# Fitting a nanobody to Arabidopsis capping protein

How can one binder satisfy a surface where oily side chains lie among charged ones? Covering hydrocarbon releases water, but burying a charge without a partner is costly. This site on F-actin-capping protein subunit alpha from Arabidopsis thaliana poses that problem across helices, strands and loops. All structures and binding effects described here are computed, not measured.

Target: MADEEDELLETELSYDQKKEIAKWFFLNAPAGEINYVAKDLKAVLSDEEVYNEAAMEAFPVYNKTHMICLEMPSGAGDVIVSSYSEINENEYLDPRTAQVAIVDHVKQICTKVRPANDEELPSLYIEEYRYALDAEIQRYVSESYPKGMSAVNCVKGKDNEGPGSDFELVVIITAMRLSPQNFCNGSWRSVWNIDFQDESQVLDIKGKLQVGAHYFEEGNVELDAKKDFQDSTIFQSADDCAIAIANIIRHHETEYLASLEVAYSKLPDNTFKDLRRKLPVTRTLFPWQNTLQFSLTREVEKELGLGK

Starting nanobody: ELQLVESGGGLVQAGGSLTVSCAASGTTFSTYAMAWSRQAPGKERELVATITSGGDTYYADTVKGRFTISRDNAKNTLYLQMNSLKPEDTAMYYCAASSPLWMVIETGKEYEKWGQGTQVTVSG

Computed backbone of the complex, before any changes:
Amino acid sequence: MADEEDELLETELSYDQKKEIAKWFFLNAPAGEINYVAKDLKAVLSDEEVYNEAAMEAFPVYNKTHMICLEMPSGAGDVIVSSYSEINENEYLDPRTAQVAIVDHVKQICTKVRPANDEELPSLYIEEYRYALDAEIQRYVSESYPKGMSAVNCVKGKDNEGPGSDFELVVIITAMRLSPQNFCNGSWRSVWNIDFQDESQVLDIKGKLQVGAHYFEEGNVELDAKKDFQDSTIFQSADDCAIAIANIIRHHETEYLASLEVAYSKLPDNTFKDLRRKLPVTRTLFPWQNTLQFSLTREVEKELGLGK
Amino acid sequence: ELQLVESGGGLVQAGGSLTVSCAASGTTFSTYAMAWSRQAPGKERELVATITSGGDTYYADTVKGRFTISRDNAKNTLYLQMNSLKPEDTAMYYCAASSPLWMVIETGKEYEKWGQGTQVTVSG
Repeated sequence: MADEEDELLETELSYDQKKEIAKWFFLNAPAGEINYVAKDLKAVLSDEEVYNEAAMEAFPVYNKTHMICLEMPSGAGDVIVSSYSEINENEYLDPRTAQVAIVDHVKQICTKVRPANDEELPSLYIEEYRYALDAEIQRYVSESYPKGMSAVNCVKGKDNEGPGSDFELVVIITAMRLSPQNFCNGSWRSVWNIDFQDESQVLDIKGKLQVGAHYFEEGNVELDAKKDFQDSTIFQSADDCAIAIANIIRHHETEYLASLEVAYSKLPDNTFKDLRRKLPVTRTLFPWQNTLQFSLTREVEKELGLGK
Repeated sequence: ELQLVESGGGLVQAGGSLTVSCAASGTTFSTYAMAWSRQAPGKERELVATITSGGDTYYADTVKGRFTISRDNAKNTLYLQMNSLKPEDTAMYYCAASSPLWMVIETGKEYEKWGQGTQVTVSG
């Protein structure tokens, strides 16, 4: 039986099939490139209704997945669009300013802000921890991620008014750079879940790091590297926790980036140009997983089948 | 935030030697890739030497064998030792840094932190 792509080539596509294909292209756009995909889809699809409906369905998912940053009109800075800040599909909390950003996903703009309700904010007890951590993370990000953004959200237990109950904070760090003059676009996303456990007096810390790169000199190569971390520290005062958590995050992220630097230094010159010459002008995904412990040059050759 | 201040420039005779320094502030110096660039009057900025966080170095062909880049992570200081100086080495010398993330992703092509520069003038 033909797969779904082959079946679509054999028959005229329905409205719903065209829409699902368009959504797939939107959702698979590289970080920061969804509007380039949108321009291409408008040129190919000609059916404005299919395009509009696909965009309305895909952009919210894309924006939350990539944790895009939108400037708030009040001059209060940026909001990060994520599932951790989501009030509803079009409203996202900025815990730093206690405002809710109202977002047009397809235009990728913040159209207005409103004050957050009390029930949308954590208790004063939790806010002490959230605020202290946010300050330490902002300092780390300003030093380590030029034009990077961060947020700290309470995702569980926000009604806790004192010791005796668990709560959870999430740290988001995001940075993106579009460098068409160097034929490369890159992104960083890290998410750190910190589970404040009152009974055990321990913080459980889980990190998920993701590095994306799109190289388009004489071809298209997309790289997507992911790494998970687990750590812990003791449950202390808000200030001491903030320092300890930030140090743990800095350690793991710095170590991971140093490992990537070593892997990149072992790549032959013009590796990405050579990949393009052997592959057509289609995109090529290179899985970066935990291959940094091995020779990256050998892994590239094996996975792409380019060697002799 | 990482901040960079160069010093040590001056007037020197052709064939002479000079060391320029770059003092960095911030706890992240040891993780940054560092570079020296120069800009002569009426010319584009030129990358002269680079040094990774791990100490690996690269030199432009025009200075290879004459210039040495080094770093002291304990003192947060970057150095450029320049020997056998020529009049064409006359330029404003800039210290530059690339964050760990973008050094990797952009393969060392962009530097986002820059000092104000120190003038080196080679006479004769």

Numbering is sequential along each chain rather than by an antibody scheme. Each trial makes substitutions in the parent, the best binder so far, and is judged against it.

## Tyr32→Asn

Q: What does Tyr32→Asn do in CDR1?

A: Predicted affinity is lower, so the parent stays. Tyrosine hydrogen-bonds to the backbone of target Glu143. Asparagine may be too short to reach, though this variant cannot be placed reliably.

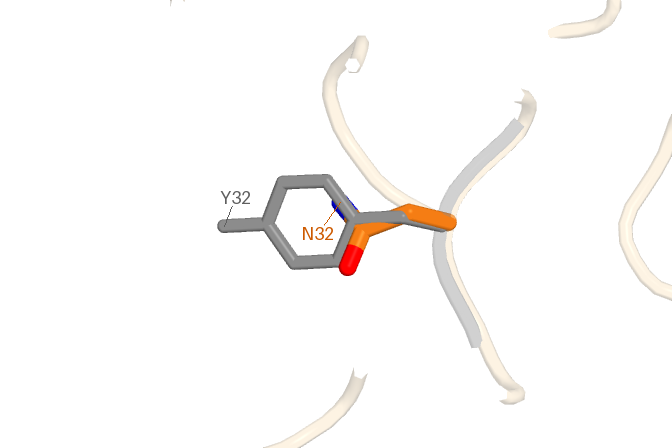
Tyr32→Asn, with the old binder overlaid on the new pose, the old side chain gray and the new orange; target residues, blue elsewhere, are too distant to draw. Throughout, dashed lines are the polar contacts of just the one model drawn; only those that persist from model to model count as bonds in the text.

## Glu112→Asn

Q: How does Glu112→Asn fare in CDR3?

A: It is expected to hurt and is dropped. Glutamate rests against target Pro146 and forms a salt bridge with Arg177. The variant's placement is uncertain, but neutral asparagine cannot supply that charge pair.

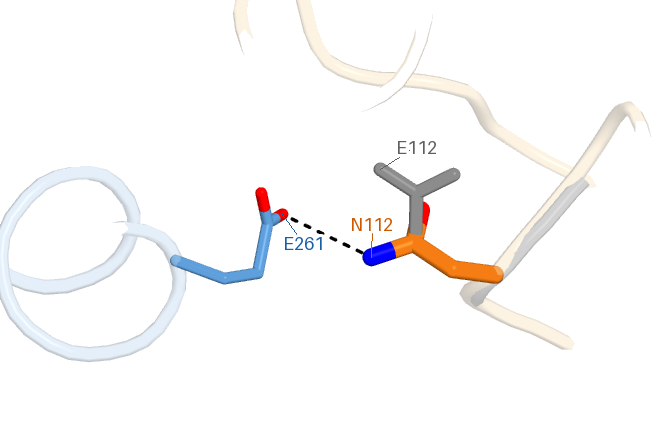
Glu112→Asn, with the old binder overlaid on the new pose, near target Glu261.

## Thr31→Ser

Q: What follows from Thr31→Ser in CDR1?

A: Predicted affinity is probably lower, and threonine stays. It touches target Thr254, perhaps through the methyl group that serine lacks. No dependable pose emerges to check this.

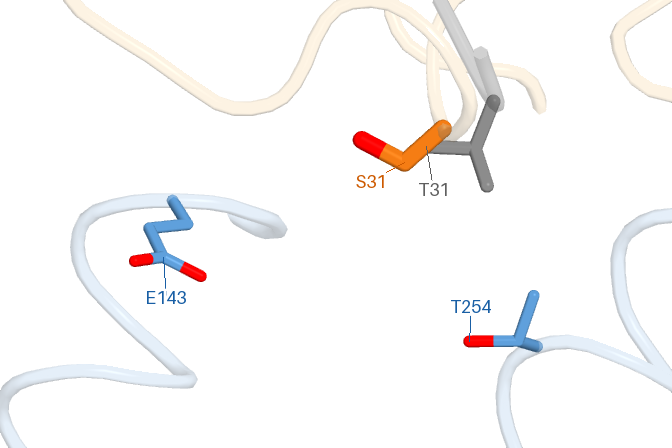
Thr31→Ser beside target Glu143 and Thr254.

## Glu112→Asp

Q: What is the effect of Glu112→Asp?

A: The modelled interaction gets stronger, and Asp112 joins the parent. The shorter acid keeps both the contact with target Pro146 and the Arg177 salt bridge, possibly with less flexibility to surrender. Elsewhere, binder Thr27 gains a hydrogen bond to target Glu143, while binder Thr107 leaves target Tyr264.

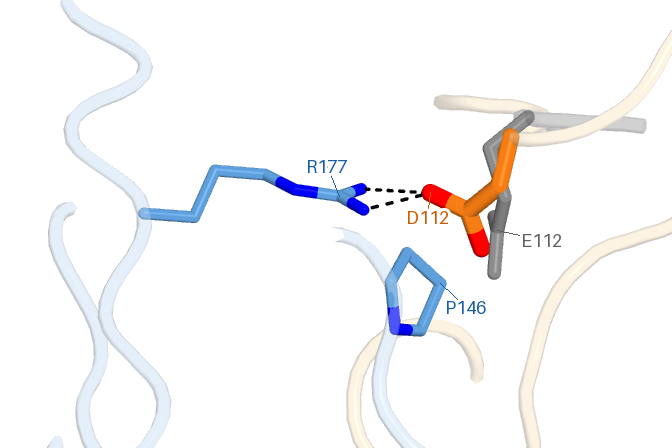
Glu112→Asp with target Pro146 and Arg177.

## Leu101→Phe

Q: How does Leu101→Phe in CDR3 compare?

A: Predicted affinity is far lower, so leucine remains. It nestles among target Tyr145, Trp188, Val211 and Leu257. Phenylalanine yields no trustworthy pose, suggesting that its larger, rigid ring fits this hydrophobic pocket poorly.

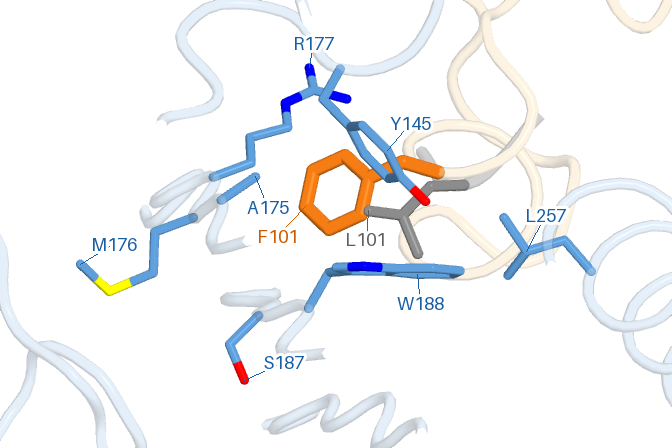
Leu101→Phe among target residues including Tyr145, Trp188 and Leu257.

## Thr27→Arg and Val104→Lys

Q: What happens with Thr27→Arg in CDR1 and Val104→Lys in CDR3?

A: The pair is expected to reduce affinity greatly and is discarded. In the parent, Thr27 bonds to target Glu143, and Val104 lies against target Leu260, Glu261 and Tyr264 on a helix. Burying lysine's charge there could be costly, but the pose is unresolved and neither substitution is tested alone.

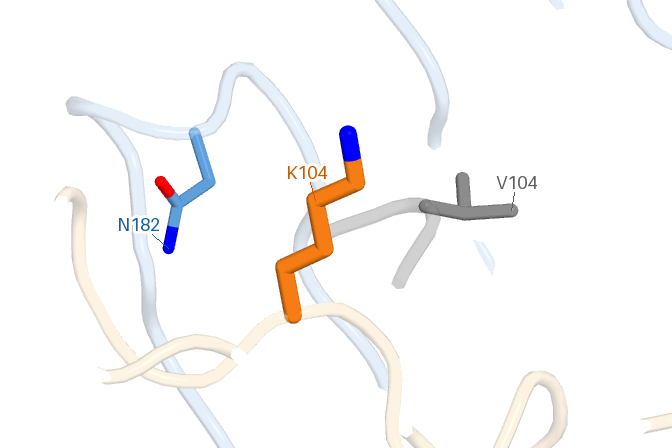
Val104→Lys, with the old binder overlaid on the new pose, near target Asn182.

## Thr27→Phe, Val104→Ile and Lys113→Tyr

Q: What do Thr27→Phe, Val104→Ile and CDR3's Lys113→Tyr do together?

A: They are expected to enhance affinity, and all carry forward. Phe27 leans on target Glu143 in place of a hydrogen bond. Ile104 keeps valine's partners and adds target Leu257. Tyr113 meets target Pro146, where lysine had no lasting contact. Added nonpolar packing plausibly outweighs the contacts lost between binder Leu101 and target Val211, and binder Ile105 and target Gly186.

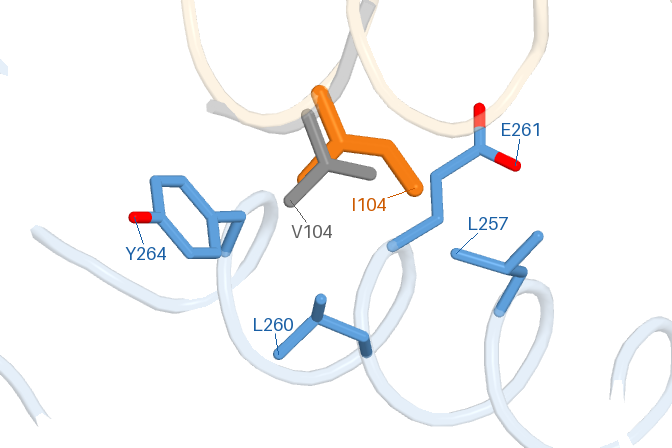
Val104→Ile against target Leu257, Leu260, Glu261 and Tyr264.

## Ile104→Val, Ile105→Arg and Tyr113→Lys

Q: How does the CDR3 combination Ile104→Val, Ile105→Arg and Tyr113→Lys fare?

A: The modelled interaction gets weaker, so the parent stands. Ile105 touches target Val211 and bonds through its backbone to Tyr215. In the variant's different pose, Arg105 instead hydrogen-bonds to target Tyr140, Ser144, Tyr145, Thr254 and the Glu253 backbone. Val104 moves from the helix to target Trp188, and Lys113 loses target Pro146. The new bonds apparently do not repay the lost arrangement.

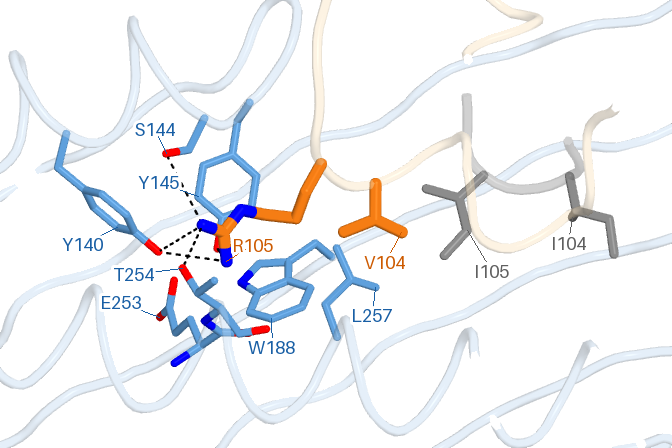
Ile105→Arg and Ile104→Val, with the old binder overlaid on the new pose, near target residues including Tyr140, Tyr145 and Trp188.

## Thr107→Gln and Asp112→Met

Q: What results from Thr107→Gln with Asp112→Met in CDR3?

A: Predicted affinity is slightly lower, and neither is kept. Unlike the disengaged threonine, Gln107 reaches target Tyr215, Tyr264 and Phe272, hydrogen-bonding to Tyr264. Met112 retains target Pro146 but forfeits the Arg177 salt bridge, and binder Trp102 slips from target Ala175 and Met176. Gains and losses may nearly cancel.

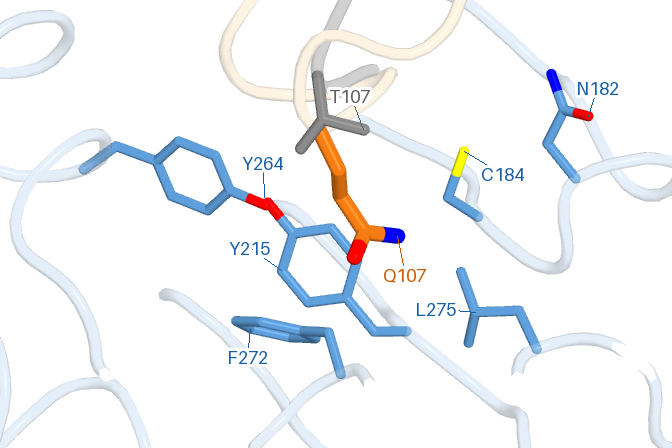
Thr107→Gln with target residues including Tyr215, Tyr264 and Phe272.

## Trp102→Ala

Q: What does Trp102→Ala do in CDR3?

A: The modelled interaction probably gets weaker, and tryptophan stays. Its ring spans target Pro146 and strand residues Ala175, Met176, Arg177 and Gly186, whereas alanine only grazes Arg177. Neighbouring binder residues trade contacts, which might cushion the loss.

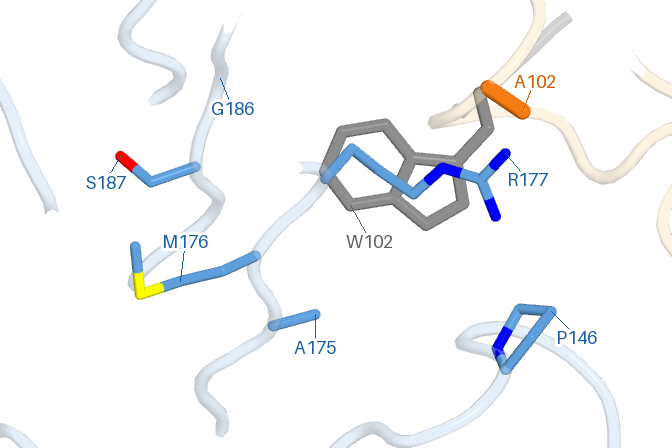
Trp102→Ala beside target residues including Pro146, Met176 and Arg177.

## Trp102→Phe and Tyr113→Lys

Q: How do Trp102→Phe and Tyr113→Lys compare with the parent?

A: They are expected to hurt severely and are rejected. No reliable bound arrangement emerges. Both parent rings touch target Pro146, so shrinking one and removing the other may undermine a shared patch, though their separate effects are unknown.

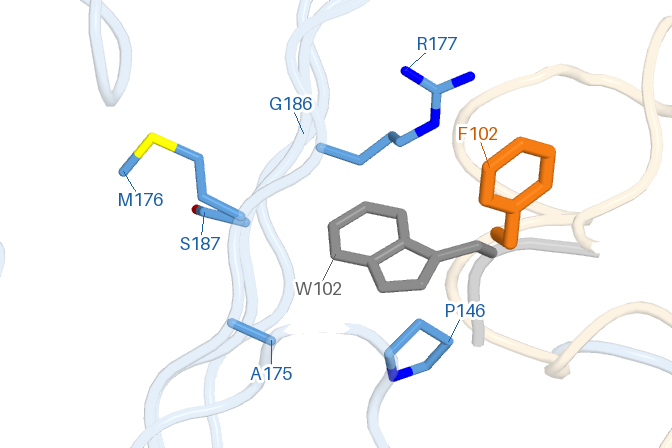
Trp102→Phe near target residues including Pro146, Arg177 and Gly186.

## Phe27→His, Tyr32→Leu and Thr107→Asn

Q: What follows from Phe27→His, Tyr32→Leu and Thr107→Asn?

A: The set is expected to reduce affinity, leaving the parent unchanged. His27 merely brushes target Glu143 and Arg250, and Leu32 loses the bond to the Glu143 backbone. Asn107 gains a hydrogen bond to target Tyr264, and binder Thr28 picks up contacts, but these seem insufficient as the binder also sheds packing on target Tyr145 and Pro146.

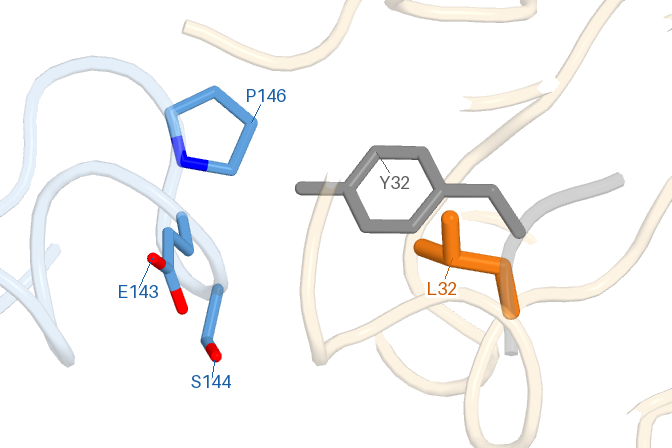
Tyr32→Leu with target Glu143, Ser144 and Pro146.

## Met103→Arg, Thr107→Met and Lys109→Arg

Q: What happens with Met103→Arg, Thr107→Met and Lys109→Arg in CDR3?

A: Predicted affinity is higher, making this the parent. Previously unengaged positions find partners: Arg103 forms a salt bridge with target Glu261, and Met107 settles against target Tyr264 and Phe272. Arg109 touches target Asn182, as lysine does. Charge pairing and methionine's pliable fit against aromatic rings are plausible contributors, though neither is isolated.

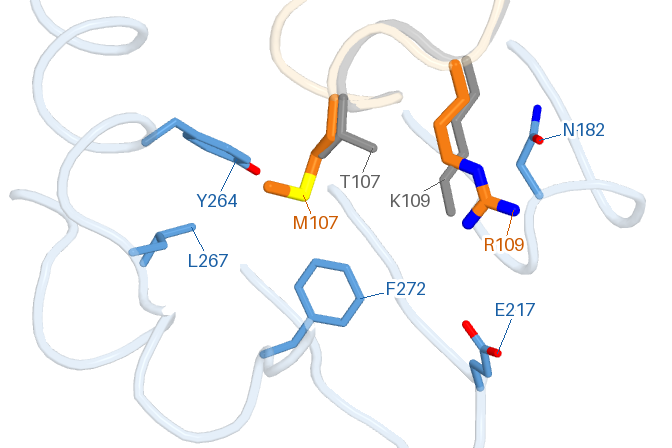
Thr107→Met and Lys109→Arg near target residues including Asn182, Tyr264 and Phe272.

## Ile105→Phe and Glu106→Tyr

Q: What is the effect of Ile105→Phe with Glu106→Tyr in CDR3?

A: The modelled interaction gets much weaker, and both are dropped. Phe105 touches target Cys184, Gly186 and Ala213 but loses Val211 and the backbone bond to Tyr215. Tyr106 only rests against target Arg177, Ser179 and Asn182, whereas glutamate makes a salt bridge to Arg177 and a hydrogen bond to Ser179. Bulk appears a poor replacement for these polar links.

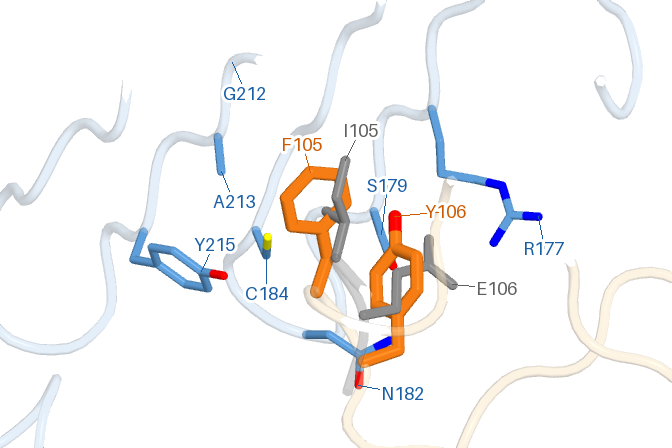
Ile105→Phe and Glu106→Tyr among target residues including Arg177, Ser179 and Tyr215.

## Thr28→Gln, Ile104→Tyr and Arg109→His

Q: How do CDR1's Thr28→Gln and CDR3's Ile104→Tyr and Arg109→His fare?

A: Predicted affinity is far lower, so the parent holds. Thr28 hydrogen-bonds to target Arg250 and the Glu143 backbone, Ile104 fits against the helix, and Arg109 meets target Asn182. Tyrosine might crowd the helix, but without a credible pose the cause remains open.

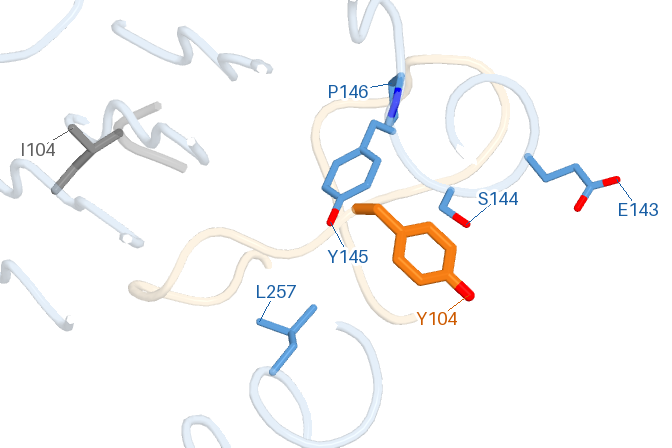
Ile104→Tyr, with the old binder overlaid on the new pose, near target residues including Tyr145, Pro146 and Leu257.

## What this target wants

The best design carries Thr27→Phe, Met103→Arg, Val104→Ile, Thr107→Met, Lys109→Arg, Glu112→Asp and Lys113→Tyr. Its predicted affinity is far higher than the starting nanobody's, and its interface is modelled with moderate confidence.

Best design: ELQLVESGGGLVQAGGSLTVSCAASGFTFSTYAMAWSRQAPGKERELVATITSGGDTYYADTVKGRFTISRDNAKNTLYLQMNSLKPEDTAMYYCAASSPLWRIIEMGREYDYWGQGTQVTVSG

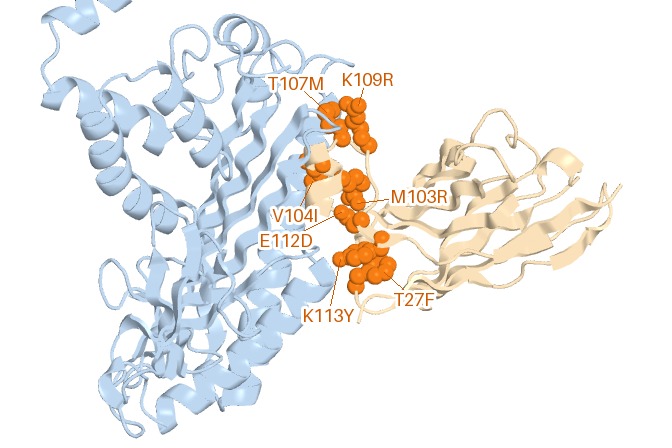
The whole complex, with the target pale blue, the binder pale orange and side chains that differ from the start as orange spheres.

The predictions favor a closely fitted hydrophobic core in the binder's CDR3: Leu101 in its pocket, Trp102 and Ile105 on the strands, and Ile104 against the helix. Around it they favor matched charges, with binder Glu106 and Asp112 facing target Arg177, and binder Arg103 facing target Glu261. Binder Phe27, Thr28 and Tyr32 hold target Glu143, while binder Met107 and Tyr113 add packing.

The clearest preferences, from single substitutions, are tyrosine at 32, leucine at 101 and a short acid at 112. Most others rest on combined changes. The predictions disfavor a ring at 101 and, less certainly, shrinking 102, placing rings or positive charges at 104 or 105, and trading away salt bridges for extra packing.